Mutating a nanobody against a bacterial DUF309 domain-containing protein

The target is a bacterial DUF309 domain-containing protein, or possibly one domain of it: MTKNKTEEDYLLDGIDLFNSRKFYAAHDSWEYLWTEYPLKDSLFIQGLIQLSVAYFHITNLNLTGSKNLFNKSLPKLKKFPSSHRNINVEEIIILAEKSLNKVIDIDKVNQFDWSLVPQIKLKK

The starting binder is a nanobody: QVQLVESGGGLVQAGGSLRLSCAASGYTFGINAMGWFRQAPGKEREGVAAMNFILETPLYADSVKGRFTISRDKGKNTVYLQMDSLKPEDTATYYCAARRRSLGGNVFQHWGQGTQVTVSS

Here is the predicted structure of the unmutated complex.
């Protein structure tokens, strides 16, 4: 039975999942948001989806896929203000760039520094 | 209701090239992937190439990697299949397909009528 969730609910559920490092599930929530709602900022949501999949690829032993998705996500997120949808986008971009630089520098996924993963925080 | 219209098929000699196109029209909201399948006489339909619109990543069947390239017009629901170094084994009816997440999972739900590609030796 499908829950009667709002646009905001899918965004927030994806944030909670991302912050719990459940990257595949986060992308799934945001993908539903992207596909089913006529978003003015669909590019931002797409950037979040690609970001989550970039981290998922690290957990799935795929550094090449990770690099590819960071390079797609970052330009999309950079088109938005430092605060968008009450999210600190600037902090996400900074840590995502550091994450990408680390992925480029390593040969094995166990060398990745998981402290580089942003926590997506909502402003009041 | 979505309609998929393929074009660009035809007869070509081995080693030649063709470019297929597929345009989606009608209700295209929520389409998150489009791709190409093919079916030769007496064989089962097989996937050839697909483009994930959200991740912007292509997937290819092993038999066509390096010879075929799927691409998409940005901002449109049109995909292309550039087919180079064609072999007689590539002879088939080529079908465009589209996937909409709201209709369930990763399965392609919408299909075109197909376009014939014939590669002569």
């Amino acid at each position: 039975m499908t829950k009667n969730k709002t646009e905001e609910d899918y965004l927030l559920d994806g944030i909670d999942l991302f912050n719990s490092r459940k990257f595949y599930a986060a992308h799934d929530s945001w993908e539903y948001l992207w596909t089913e709602y006529p978003l003015k900022d669909s590019l931002f949501i797409q950037g979040l989806i690609q970001l989550s999949v970039a981290y998922f690829h690290i957990t799935n032993l795929n550094l090449t896929g990770s690099k590819n998705l960071f390079n797609k996500s970052l330009p999309k997120l950079k088109k938005f203000p430092s605060s968008h949808r009450n999210i600190n986008v600037e902090e996400i971009i900074i840590l995502a760039e550091k994450s990408l630089n680390k992925v480029i520098d390593i040969d094995k996924v166990n060398q990745f520094d998981w402290s580089l993963v942003p926590q997506i925080k909502l402003k009041k | 209701q979505v309609q998929l219209v393929e074009s660009g098929g035809g007869l070509v000699q081995a080693g030649g090239s063709l470019r297929l196109s597929c345009a989606a029209s009608g209700y295209t909201f929520g389409i998150n992937a489009m791709g190409w399948f093919r079916q030769a006489p007496g064989k089962e339909r097989e996937g050839v190439a697909a483009m994930n619109f959200i991740l912007e990543t292509p997937l290819y069947a092993d038999s066509v990697k390096g010879r075929f390239t799927i691409s998409r017009d940005k901002g449109k629901n049109t995909v292309y299949l550039q087919m180079d170094s064609l072999k007689p084994e590539d002879t088939a009816t080529y079908y465009c397909a589209a996937r909409r997440r709201s209709l369930g999972g990763n399965v392609f739900q919408h299909w075109g009528q197909g376009t014939q590609v014939t590669v002569s030796s």

Residues are numbered sequentially along each chain, not by an antibody scheme. All structures are computed models, and all binding outcomes are predictions drawn from them.

The nanobody sits on a mostly helical surface. In CDR1, Phe29 rests on target residues Thr35 to Pro38, where a helix ends in a loop, and Asn32 hydrogen-bonds to target Glu31. In CDR2, Ile54 and Leu55 lie against largely hydrophobic side chains, while Glu56 pairs with target Lys76. From CDR3, Arg101 forms a salt bridge with target Asp28. Each variant is made from, and compared with, the best design so far, called the parent.

Variant 1. With Leu55→Val, the complex is predicted to be much more loosely bound. In CDR2, leucine packs against target Val53 and Leu69, whereas valine keeps only Leu69. Valine is equally nonpolar but shorter and branched next to the backbone, so it probably cannot span this patch. The parent stays.

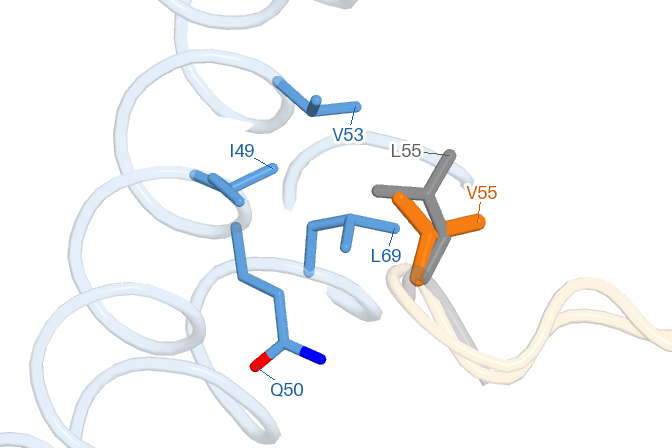
Leu55→Val beside target Val53 and Leu69, with the old side chain gray, the new one orange and target residues blue. Dashes in these pictures mark polar contacts in a single prediction; the text follows the consensus of the predictions, so the two can differ.

Variant 2. Ile54→Leu/Leu55→Ile is predicted to destabilize the complex. Leu54 reproduces isoleucine's packing on target Glu31, Trp34 and Ile49 and its backbone hydrogen bonds to target Gln46 and Gln50. Ile55, like valine, loses target Val53. This suggests that shape matters at position 55 even at equal size, although neither mutation is tested alone. Both are dropped.

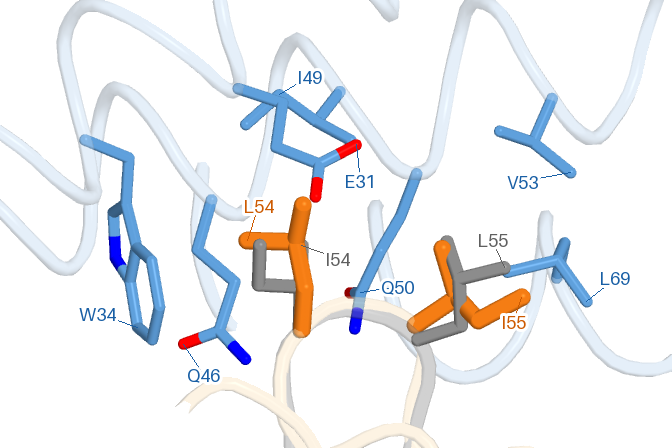
Ile54→Leu/Leu55→Ile with target Trp34, Ile49, Val53 and Leu69.

Variant 3. Glu56→Asp/Thr57→Leu is expected to yield a far looser binder. In the parent's CDR2, Glu56 hydrogen-bonds to target Gln50, lies along Lys72 and pairs with Lys76, while Thr57 only grazes target Leu69. The variant cannot be placed reliably, so its contacts are unknown. Aspartate may be too short for those partners, or leucine may crowd the site. Neither is kept.

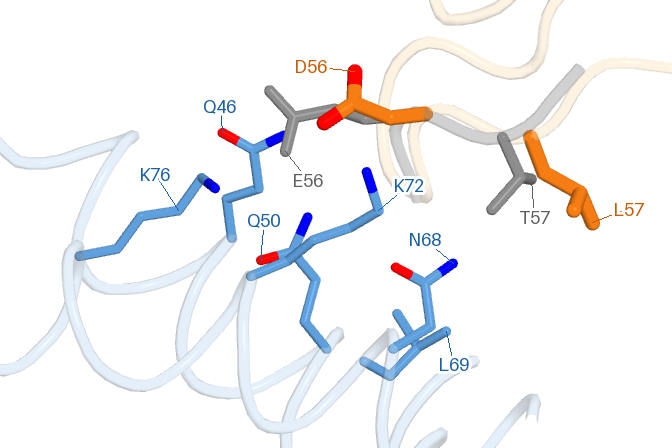
Glu56→Asp/Thr57→Leu near target Gln50, Leu69, Lys72 and Lys76.

Variant 4. The predicted effect of Phe29→Ser/Arg101→Ala is unfavorable. Serine makes no lasting contact where the CDR1 ring covered target Thr35 to Pro38. In CDR3, alanine gives up the salt bridge to target Asp28 and only brushes target Glu31, Tyr32 and Glu36. Either loss of a large side chain could account for the result, and the parent is retained.

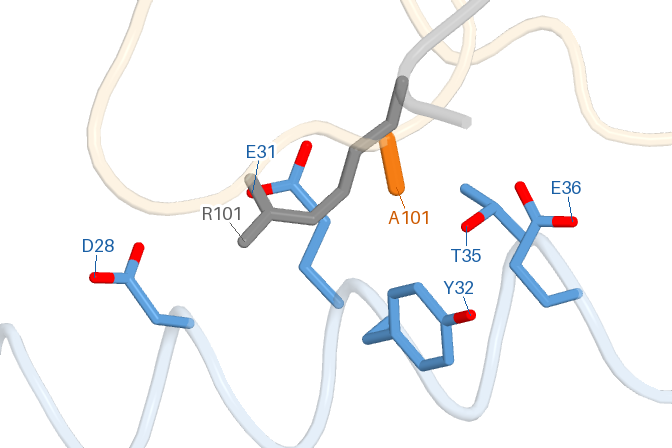
Arg101→Ala with target Asp28, Glu31, Tyr32 and Glu36.

Variant 5. The Phe29→Leu/Ile54→Tyr variant shows much poorer predicted binding. No dependable pose emerges to explain why. Ile54 normally nestles against target Trp34 and Ile49, where a bulky tyrosine might displace CDR2 and its backbone hydrogen bonds, but the loss of the ring at position 29 could also contribute. The variant is discarded.

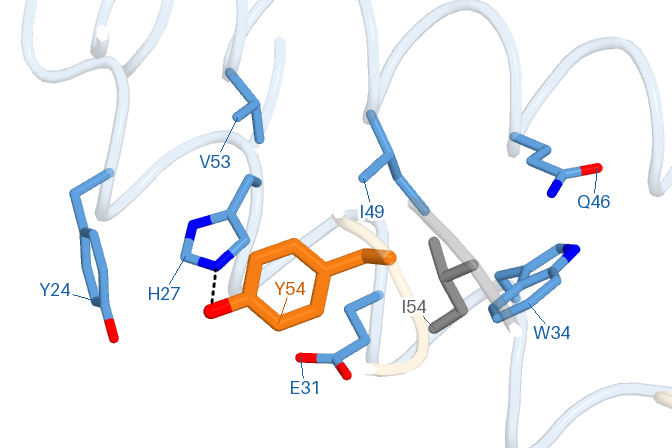
Ile54→Tyr among target His27, Glu31, Trp34, Gln46 and Ile49.

Variant 6. In the presence of Phe29→Tyr/Thr57→Ile, modelled binding is diminished. Tyrosine packs only on target Pro38, losing phenylalanine's contacts with Thr35, Glu36 and Tyr37. Ile57 merely skims target Asn68 and Leu69. The added hydroxyl may shift the ring off its seat, with little compensation from isoleucine. The parent stands.

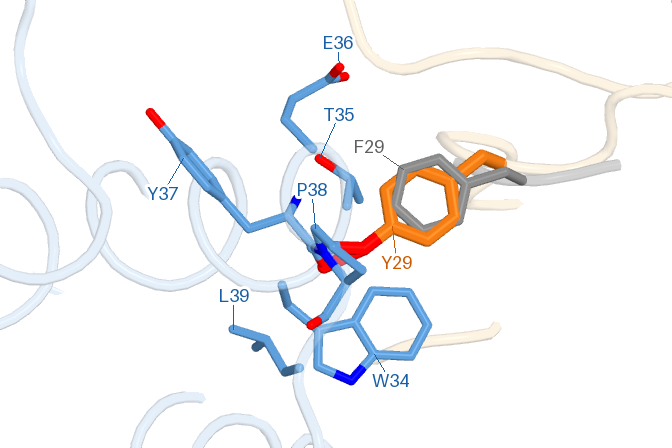
Phe29→Tyr beside target Thr35, Glu36, Tyr37 and Pro38.

Variant 7. With Thr28→Asn/Gly30→Arg, the modelled complex seems more tightly bound. Position 28 has no steady contact before or after. Gly30 hardly met the target, but arginine packs on target Trp34, hydrogen-bonds to the backbone of Trp34, Tyr37 and Leu39, and makes a backbone-to-backbone bond with Thr35. Helix ends expose carbonyl oxygens that suit arginine's donors, making it the likelier contributor.

Elsewhere, binder Arg100 gains a salt bridge to target Glu36 and the Leu55 backbone bonds to target Lys72, while Phe29 loses its packing on Glu36. This variant becomes the parent.

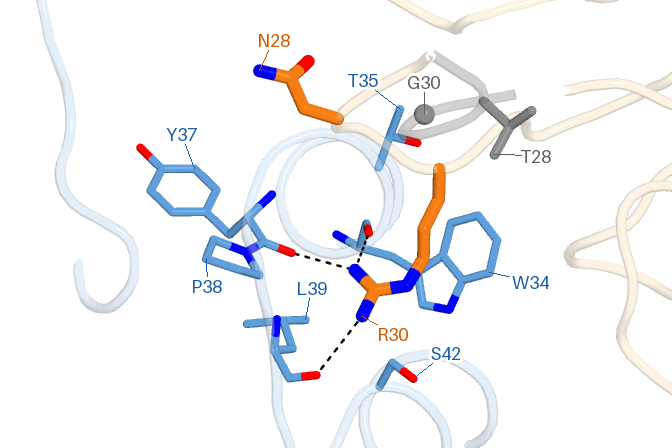
Thr28→Asn/Gly30→Arg with target Trp34, Thr35, Tyr37 and Leu39.

Variant 8. Asn32→Ser/Asn52→Asp is predicted to stabilize the complex. In CDR1, serine gives up asparagine's hydrogen bond to target Glu31 and only grazes Glu31, Trp34 and Thr35. Position 52, in CDR2, has no lasting target contact in either form. Binder Arg101 trades packing and a salt bridge with target Glu31 for packing on target Tyr32. These contacts do not explain the gain. Both mutations are carried forward.

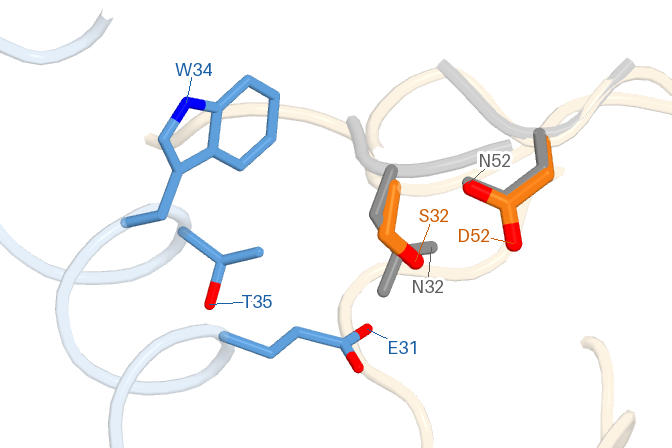
Asn32→Ser/Asn52→Asp near target Glu31, Trp34 and Thr35.

Variant 9. Phe29→Asp/Arg100→Lys is expected to give a much looser binder. Phe29 touches target Thr35 and Glu36 only lightly in this parent, and aspartate loses even that. In CDR3, Lys100 fails to keep arginine's salt bridge to target Glu36. Binder Arg30 also loses its bonds to target Thr35 and Tyr37, and Leu55 its bond to target Lys72. A new negative charge near Glu36 may unsettle the fit, but this pair alone cannot assign the cause. The parent stays.

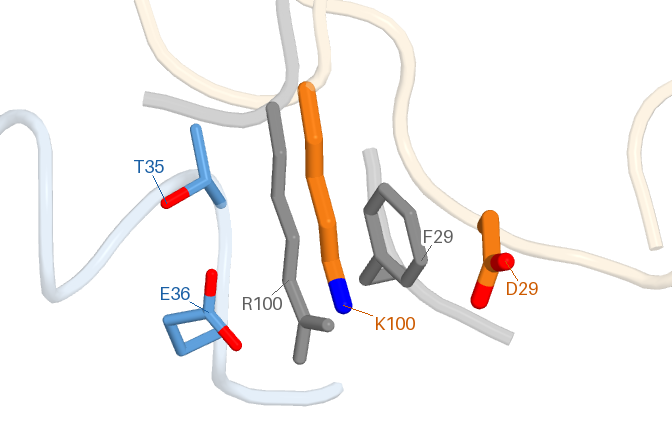
Phe29→Asp/Arg100→Lys with target Thr35 and Glu36.

Variant 10. The computed effect of Phe29→Ile/Arg30→Lys is unfavorable. Ile29 finds no steady contact. Lys30 packs on target Trp34 and Thr35 and bonds to the Trp34 backbone, but misses Tyr37 and Leu39, plausibly because its single amino group cannot bridge as widely as arginine's head. The Arg100 salt bridge and the Leu55 bond to target Lys72 also disappear. Neither mutation is kept.

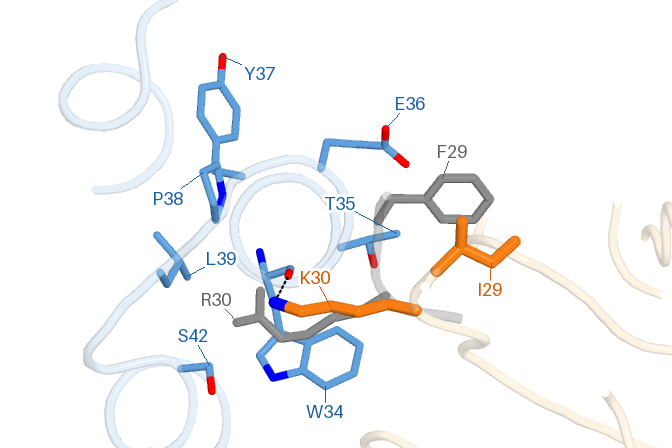
Phe29→Ile/Arg30→Lys with target Trp34, Thr35, Tyr37 and Leu39.

Variant 11. The Ser32→Thr/Arg99→Asp variant shows poorer predicted binding. Threonine packs on target Thr35, which serine only brushed. Aspartate loses the faint contact between CDR3's Arg99 and target Glu31, and binder Arg101 slips off target Tyr32. Reversing a charge near this acidic surface may outweigh the new packing, though threonine could also be responsible. The parent is unchanged.

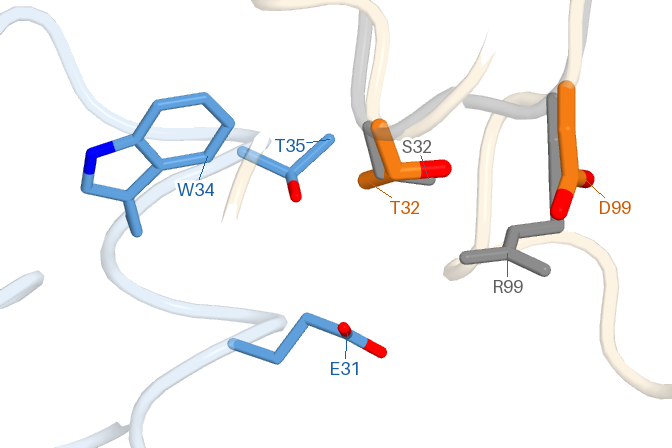
Ser32→Thr/Arg99→Asp near target Glu31, Trp34 and Thr35.

Variant 12. In the presence of Arg100→Lys alone, predicted binding is enhanced. Lysine keeps the salt bridge to target Glu36 and adds a hydrogen bond to the backbone of target Thr35, while binder Arg30 loses its own backbone bond to Thr35. The compact amino group may fit this helix end better. Since variant 9 had the same parent, its decline now points to Asp29, alone or in combination with the lysine. This variant becomes the parent.

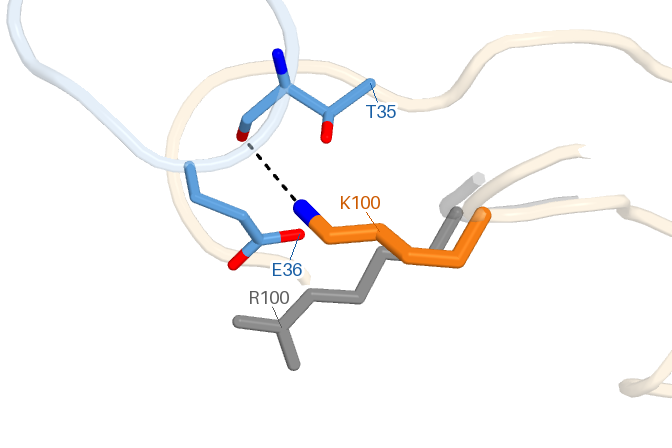
Arg100→Lys beside target Thr35 and Glu36.

Variant 13. With Phe29→Leu, the modelled complex seems more loosely bound. In the current parent, the ring packs on target Glu36, Tyr37 and Pro38, whereas leucine holds no steady contact. Hydrogen bonds from Lys100 to target Thr35 and from Ser102 to target Glu31 also go. Hydrophobicity is apparently not enough here, and the flat ring may help seat the neighboring CDR3. Phe29 stays.

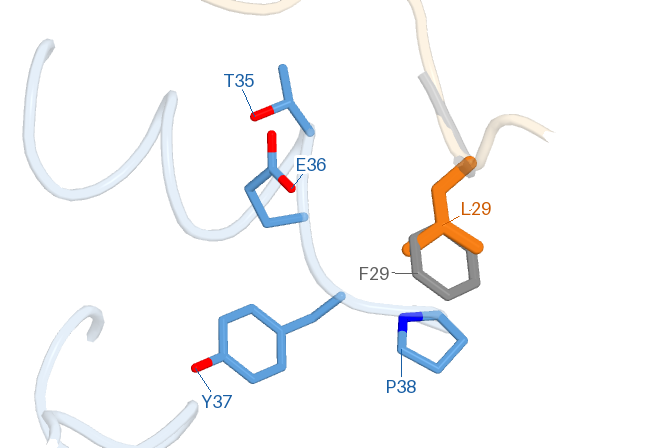
Phe29→Leu with target Glu36, Tyr37 and Pro38.

Variant 14. Arg30→Gln is predicted to destabilize the complex. Glutamine still packs on target Trp34, and its backbone bonds to Thr35, but arginine's bonds to the backbone of Trp34, Tyr37 and Leu39 vanish. Binder Ser32 gains a hydrogen bond to target Glu31, while Lys100 loses its bond to Thr35. This single mutation supports the idea that arginine's reach and charged, multi-donor head matter. Arg30 is retained.

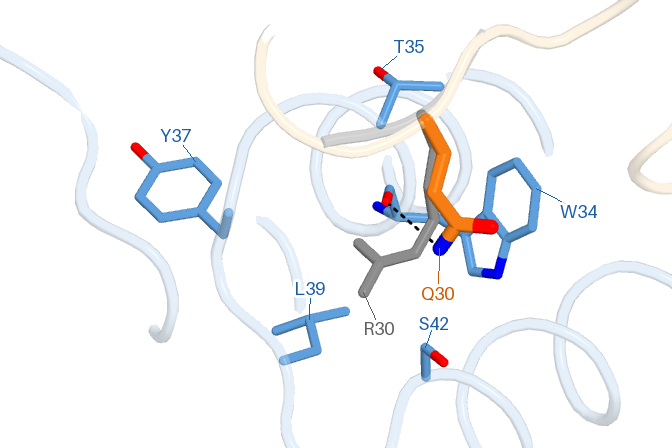
Arg30→Gln with target Trp34, Thr35, Tyr37 and Leu39.

Variant 15. Phe29→Asp/Arg30→Gly is expected to yield a far looser binder. Aspartate loses the ring's packing, and glycine leaves only a glancing contact with target Thr35. Binder Lys100 and Arg101 both lose salt bridges to target Glu36, and Lys100 also lets go of Thr35. CDR1's hold on the target loop thus seems to support CDR3. The variant is dropped.

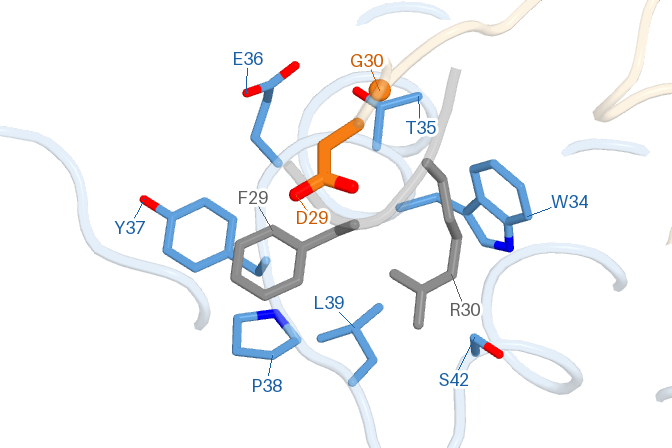
Phe29→Asp/Arg30→Gly along target residues Trp34 to Leu39.

Variant 16. The predicted effect of Ile31→Glu is strongly unfavorable. Both side chains make only marginal contact with target Trp34, so the contacts do not explain it. Isoleucine may support the shape of CDR1, or the new charge may be unwelcome near an acidic target surface. The parent keeps Ile31.

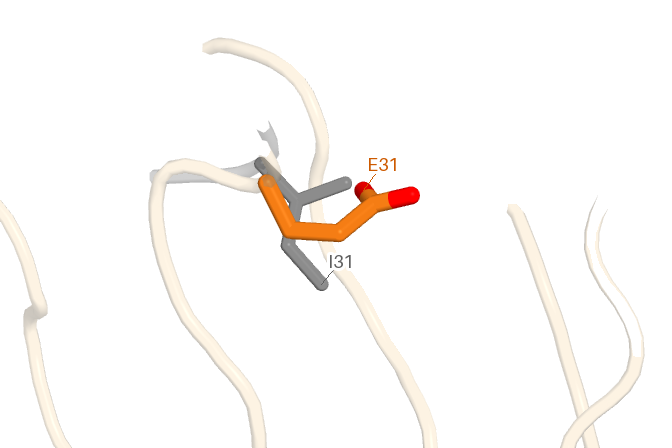
Ile31→Glu, with no target residue close enough to be drawn.

Variant 17. The Arg30→Gln/Leu55→Asp variant shows much poorer predicted binding, and no reliable pose is found. Gln30 was already unfavorable alone. Asp55 additionally puts a charge where leucine packs on target Gln50, Val53 and Leu69, and burying it there would probably be costly. Both are rejected.

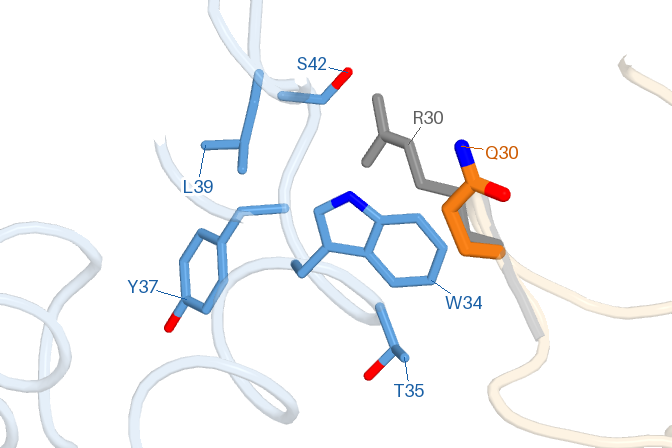
Arg30→Gln near target Trp34, Thr35, Tyr37 and Leu39.

Variant 18. In the presence of Leu55→Phe/Ser102→Ala, modelled binding is greatly diminished. Phenylalanine keeps target Val53, Leu69 and the backbone bond to Lys72, but packs on Ile49 in place of Gln50. In CDR3, alanine loses serine's side-chain and backbone hydrogen bonds to target Glu31, and Lys100 loses its bond to target Thr35. The ring may be too bulky, the lost polar contacts may matter, or both. The parent stands.

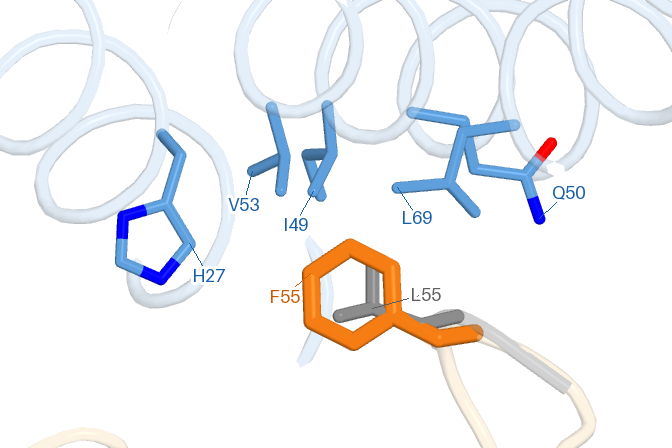
Leu55→Phe among target Ile49, Gln50, Val53 and Leu69.

The best design overall is variant 12, which carries Thr28→Asn/Gly30→Arg/Asn32→Ser/Asn52→Asp/Arg100→Lys. It is predicted to bind far better than the start, and its interface is modelled with confidence.

Its sequence is: QVQLVESGGGLVQAGGSLRLSCAASGYNFRISAMGWFRQAPGKEREGVAAMDFILETPLYADSVKGRFTISRDKGKNTVYLQMDSLKPEDTATYYCAARKRSLGGNVFQHWGQGTQVTVSS

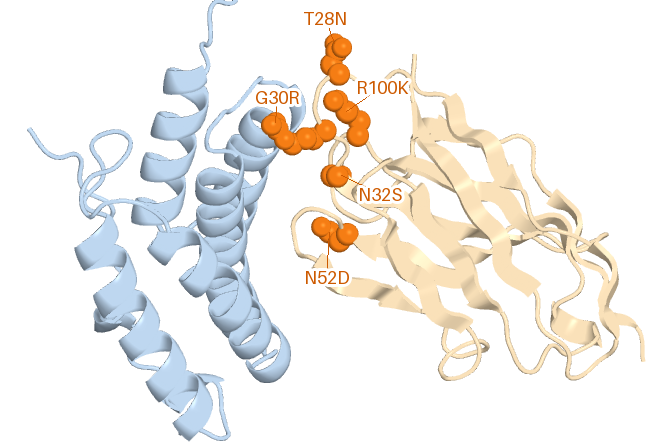
The whole final complex, with the target pale blue, the binder pale orange and side chains that differ from the start as orange spheres.

The predictions favor a binder that grips the target's helix end and loop, from Trp34 to Leu39. In CDR1, this calls for phenylalanine at 29 to cover the loop, arginine at 30 to bond to its backbone, and isoleucine rather than glutamate at 31. In CDR3, Lys100 and Arg101 supply positive charge for target Glu36, while Ser102 hydrogen-bonds to target Glu31.

In CDR2, the models favor an aliphatic side chain at 54 against target Trp34 and Ile49, and leucine at 55 across target Val53 and Leu69. The backbone at 53 and 54 bonds to target Gln46, Glu56 reaches target Gln50 and Lys76, and Thr57 bonds to target Lys72. Binder Asn28, Ser32 and Asp52 arrived in paired mutations, so their individual value is unknown.

The predictions argue against shortening Leu55 or Arg30, replacing the Phe29 ring, and adding acidic residues at 29 or 31. Bulky rings at 54 or 55 and aspartate at 55, 56 or 99 also look risky, though each was tried only alongside another mutation.